Researcher: The target is a nuclear transport factor 2 family protein from the Terrabacteria group, possibly a single domain of it: MSDLDELRDRYHRSVEALITGDPEPQKPLWSRRDDVTLANPYGPPVKGWDRVCEVAARAASRLREGEGLTFDRISAYEAGDLAYEVGIQRFRAKLDGADDLSPVALRVTTVFRREDDGWKIVHRHADTLPEAQAT

The starting minibinder is: SELAEAFKALAHEIVKKFPGSAVGFYAMGTIDVVEELMEKGEDTPENLAEAAEEFLDYVENVPPSQDLPENVEFARKELKKMLAEVRAAI

Modeller: Every structure and outcome here comes from computation rather than measurement.

Researcher: The binder's Ala22, in helix 2, hydrogen-bonds through its backbone to the target's Thr128. After A22I, does predicted binding go down?

Modeller: Yes, it goes down. No reliable bound arrangement emerges, perhaps because branched isoleucine needs room where the backbone must approach the target's strand.

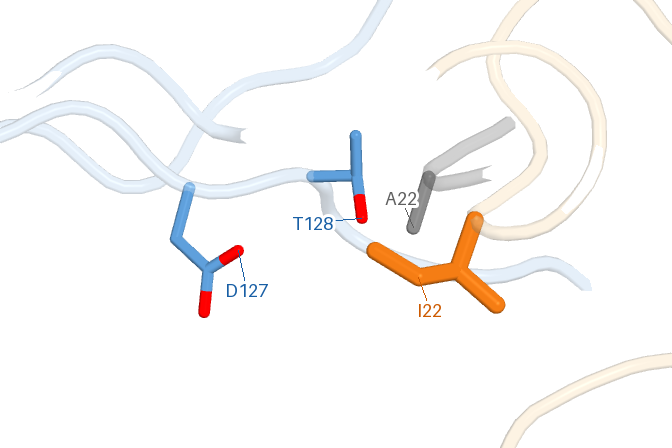
A22I beside the target's Asp127 and Thr128, with the old side chain gray, the new one orange and target residues blue. The close-ups each come from a single predicted structure, whose polar contacts are dashed; the text goes by what most predictions agree on, which may be fewer bonds.

Researcher: Phe25, in the same helix, rests against the target's Pro41, Val104 and Thr128. Does F25Q compromise predicted binding?

Modeller: Yes, severely, and the binder's placement becomes uncertain. Polar glutamine probably cannot replace an aromatic ring on this largely nonpolar patch.

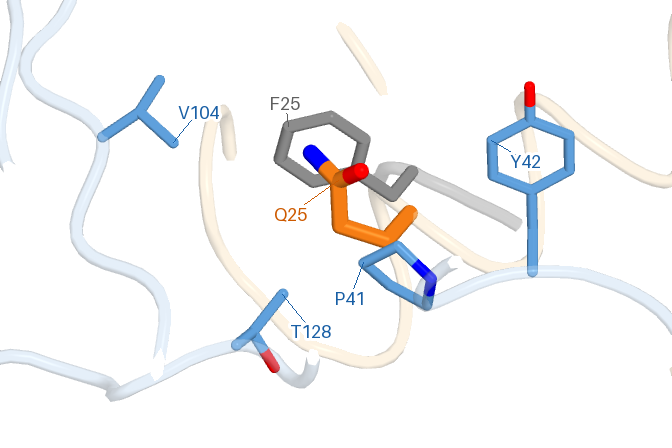
F25Q with the target's Pro41, Tyr42, Val104 and Thr128.

Researcher: Back at Ala22 and its bond to the target's Thr128, what would you anticipate from A22G?

Modeller: A predicted improvement, making this candidate the current lead. The backbone bond stays, and binder Asn71 gains a hydrogen bond to target Gln133, though binder Asp32 loses its salt bridge to Arg58. Together with isoleucine, this suggests that less bulk allows a closer fit.

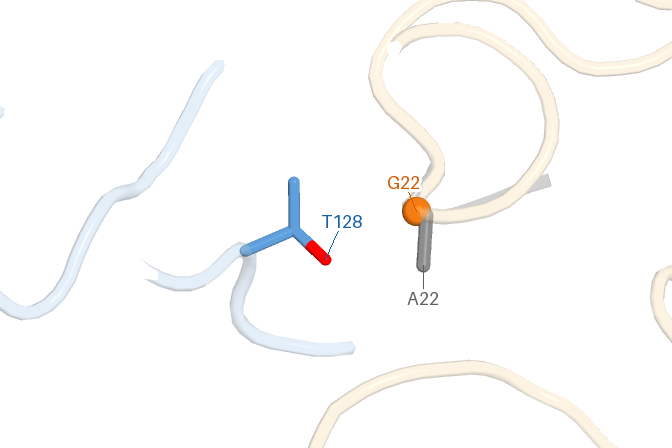
A22G with the target's Thr128.

Researcher: Asp32, in helix 2, still touches the target's Arg58 and forms a salt bridge with Arg62. Does D32K lower predicted binding?

Modeller: Yes, sharply, leaving no dependable model of the complex. Lysine brings a positive charge toward these arginines, so repulsion is the likely cause.

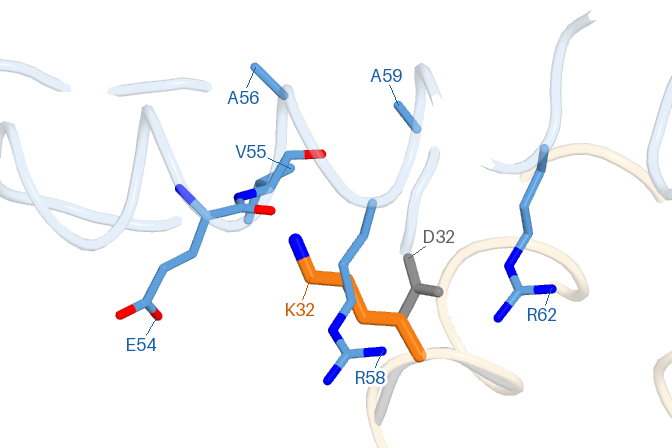
D32K laid onto the earlier design's pose, with the target's Glu54, Val55, Ala56, Arg58, Ala59 and Arg62.

Researcher: The binder's loop residue Gln66 lies against target Asp127 and hydrogen-bonds to it, while its backbone bonds to Thr128 and Gln133. Does Q66R compromise the current lead?

Modeller: Yes, predicted binding weakens. Arginine forms a salt bridge with Asp127, but the backbone bonds from binder positions 66 and 68 to Gln133 disappear, as does binder Tyr26's contact with Gly43. The longer side chain may displace the loop.

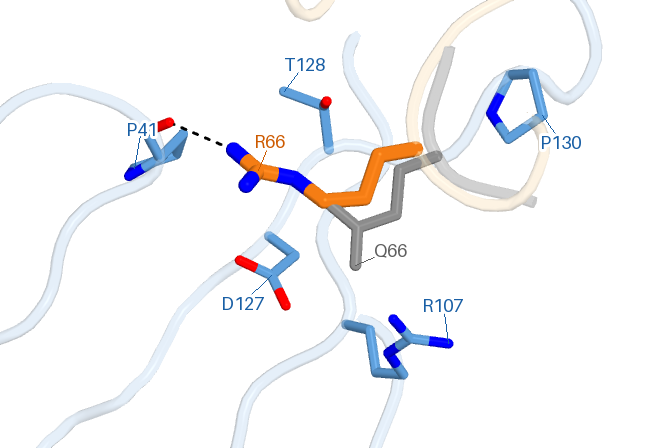
Q66R with the target's Pro41, Arg107, Asp127, Thr128 and Pro130.

Researcher: The binder's Glu85, in helix 4, has no lasting contact with the target. What would you expect from E85L?

Modeller: Essentially no predicted change. Leucine makes no lasting contact either, presumably being too far from the interface, so Glu85 stays.

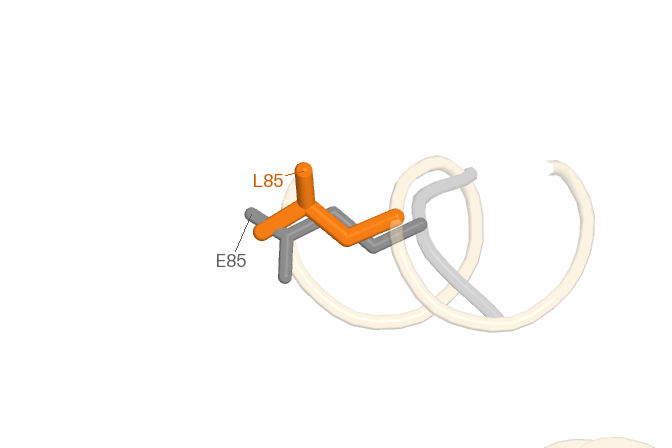
E85L, with no target residue close enough to draw.

Researcher: Glu35, in helix 2, forms a salt bridge with the target's Arg62. After E35W, does predicted binding drop?

Modeller: Yes, it drops. Tryptophan finds no stable partner. Binder Tyr26 gains contact with target Tyr42, but binder Val15 and Met28 lose Asp96 and Tyr42, respectively. Giving up the charge pair probably costs more than the ring offers.

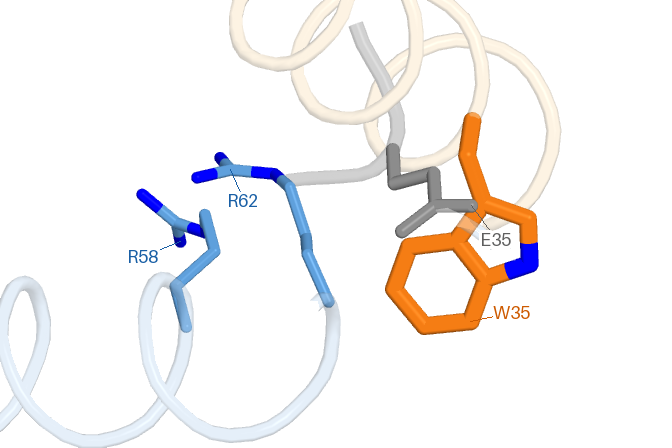
E35W with the target's Arg58 and Arg62.

Researcher: Does D32Q, at the aspartate that touches target Arg58 and pairs with Arg62, compromise predicted binding?

Modeller: Yes, it does. Glutamine still touches Arg58 but cannot form the salt bridge. Binder Tyr26 shifts from target Gly43 to Tyr42, which binder Met28 loses. Neutral glutamine costs less than positive lysine, suggesting that negative charge matters here.

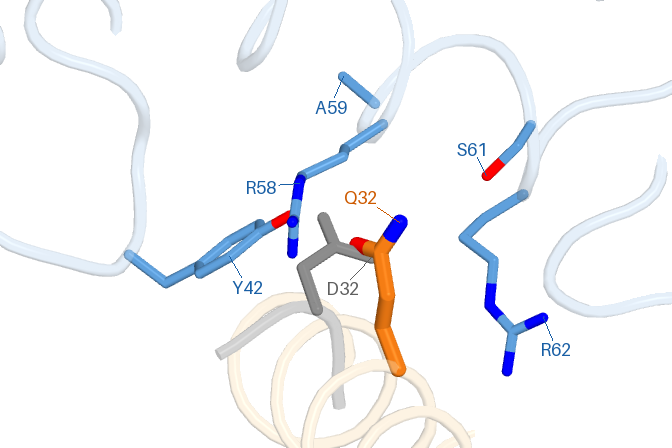
D32Q with the target's Tyr42, Arg58, Ala59, Ser61 and Arg62.

Researcher: Gln66 bonds to the target's Asp127, Thr128 and Gln133. What would you anticipate from Q66N?

Modeller: About the same predicted binding, so Gln66 stays. Asparagine preserves those bonds and adds one to target Arg107, without evident benefit. Either neutral amide seems to fit where arginine fits less well.

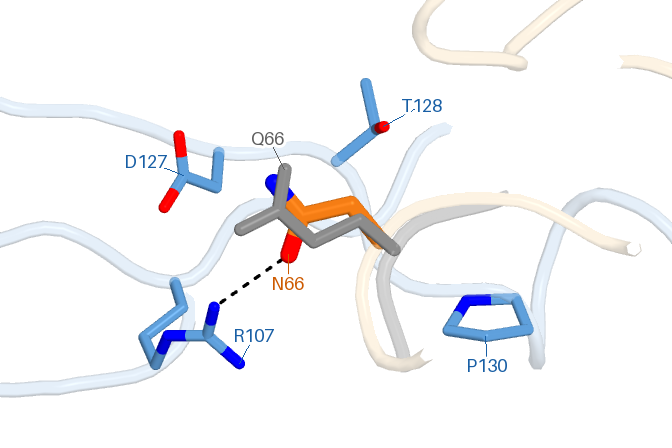
Q66N with the target's Arg107, Asp127, Thr128 and Pro130.

Researcher: Leu68, in the same loop, lies against the target's Pro130 and Gln133, with a backbone bond to Gln133. Does L68K reduce predicted binding?

Modeller: No, it rises instead, and this becomes the current lead. Lysine keeps those contacts and adds hydrogen bonds to the target's Gln133 backbone and Thr135, while binder Asn71 bonds to Ala134's backbone. Its carbon chain probably stands in for leucine while its tip offers polar interactions.

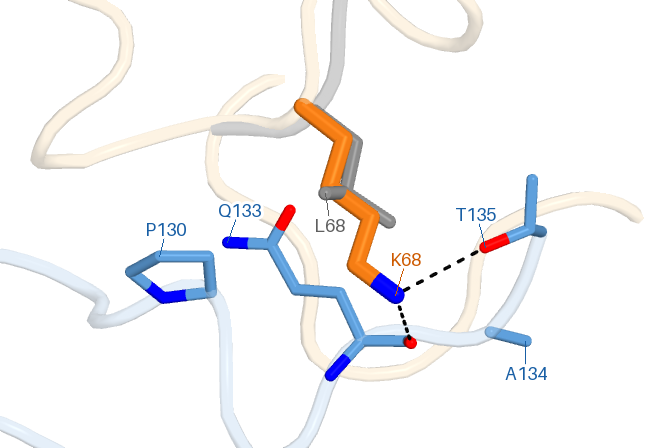
L68K with the target's Pro130, Gln133, Ala134 and Thr135.

Researcher: Gly29, in helix 2, only grazes the target's Tyr42. Does G29Y compromise predicted binding?

Modeller: No, it's an improvement, and it joins the current lead. Tyrosine covers the target's Tyr42, Gly43 and Pro44, and binder Tyr26 also reaches Pro44, though Asp32 loses touch with Arg58. The ring likely fills space that glycine leaves empty.

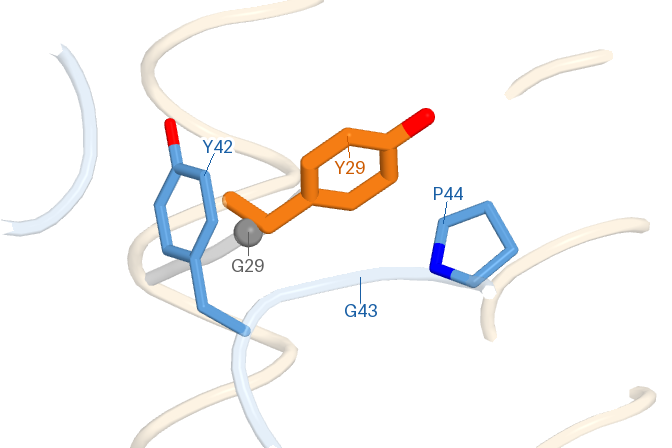
G29Y with the target's Tyr42, Gly43 and Pro44.

Researcher: Nearby, the binder's Tyr26 rests on target Gly43 and Pro44. What would you expect from Y26I?

Modeller: A steep predicted decline. Isoleucine contacts Tyr42 instead. Binder Phe25 and Tyr58 also pick up Tyr42, and Asp32 regains Arg58, but Met28 and Asp32 lose their hold on Tyr42, and Gly22's bond to Thr128 breaks. Without the flat ring, the helix probably sits differently.

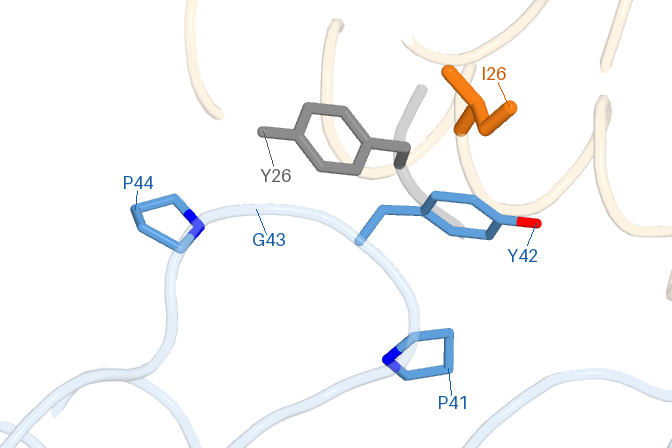
Y26I with the target's Pro41, Tyr42, Gly43 and Pro44.

Researcher: The binder's Lys68 lies along target Pro130 and Gln133, hydrogen-bonding to the latter. After K68R, does predicted binding fall?

Modeller: No, it stays level, and Lys68 remains. Arginine touches both residues but bonds to Pro130's backbone instead. Either long, basic side chain appears to serve.

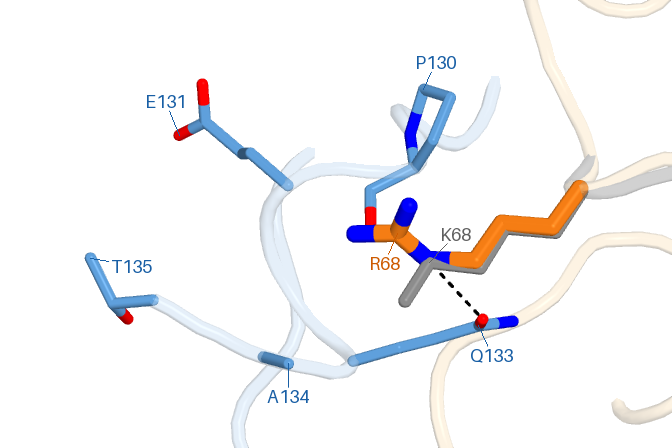
K68R with the target's Pro130, Glu131, Gln133, Ala134 and Thr135.

Researcher: The binder's loop residue Pro64 just brushes target Pro130. Does P64D compromise the current lead?

Modeller: No, it matches it in the predictions and is not kept. Aspartate is equally peripheral, which probably explains the tolerance.

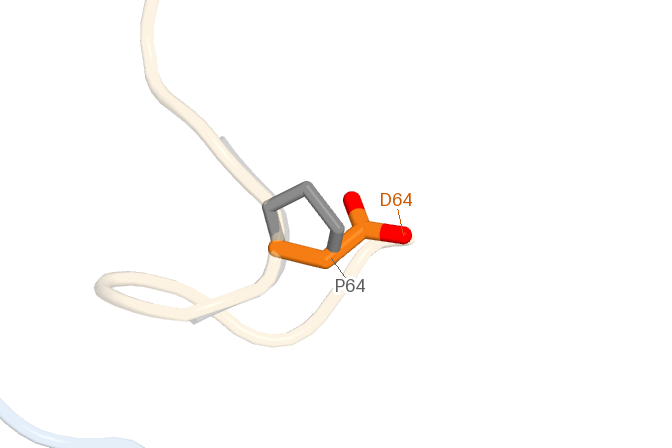
P64D, with no target residue close enough to draw.

Researcher: Asn71, in helix 4, now has only faint contact with the target's Gln133 and Ala134. What would you anticipate from N71P?

Modeller: Essentially no predicted change, so Asn71 stays. Proline skims Gln133, while binder Val15 gains contact with target Leu95 and binder Asp67 bonds to Gln133. Asparagine's side chain seems dispensable here.

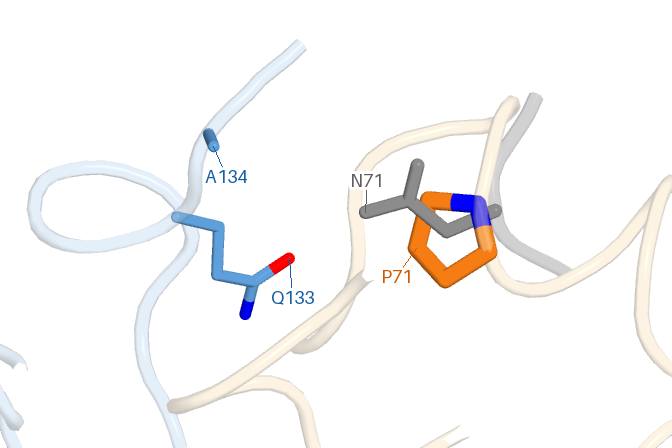
N71P with the target's Gln133 and Ala134.

Researcher: Met28, in helix 2, nestles against the target's Tyr42, Arg62, Leu95 and Asp96. Does M28R lower predicted binding?

Modeller: Yes, it lowers it. Arginine loses Leu95, keeps the other neighbours and puts a positive charge near Arg62. Binder Glu35's salt bridge to Arg62 and binder His12's hydrogen bond to Asp96 both vanish. Repulsion and poorer nonpolar contact plausibly outweigh any attraction to Asp96.

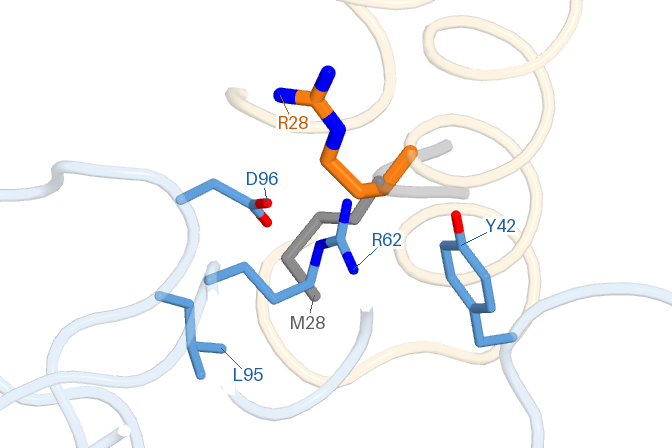
M28R with the target's Tyr42, Arg62, Leu95 and Asp96.

Researcher: Which design is best overall?

Modeller: The one carrying A22G, L68K and G29Y, predicted to bind far better than the start, with a confidently modelled interface: SELAEAFKALAHEIVKKFPGSGVGFYAMYTIDVVEELMEKGEDTPENLAEAAEEFLDYVENVPPSQDKPENVEFARKELKKMLAEVRAAI

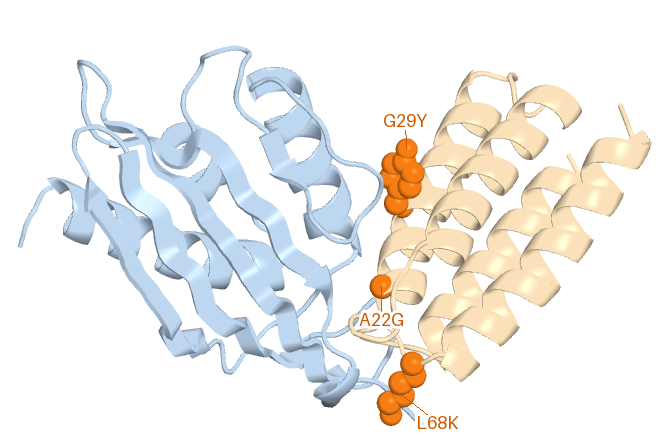
The final complex, with the target pale blue, the binder pale orange and side chains that differ from the start as orange spheres.

Researcher: What does this target want from a binder?

Modeller: The predictions favor a close-fitting helix 2, with glycine at 22 bonding to the target's Thr128. They favor aromatic rings at 25, against target Pro41, Val104 and Thr128, and at 26 and 29, over the loop from Tyr42 to Pro44. Position 28 suits an uncharged, flexible methionine, and acids at 32 and 35 complement target Arg62.

In the binder's loop, they favor a neutral amide at 66 beside target Asp127, and lysine or arginine at 68 along Pro130 and Gln133. Positions 64, 71 and 85 tolerate the mutations tried. The predictions argue against bulk at 22, losing the rings at 25 or 26, removing the acids at 32 or 35, and positive charge at 28, 32 or 66.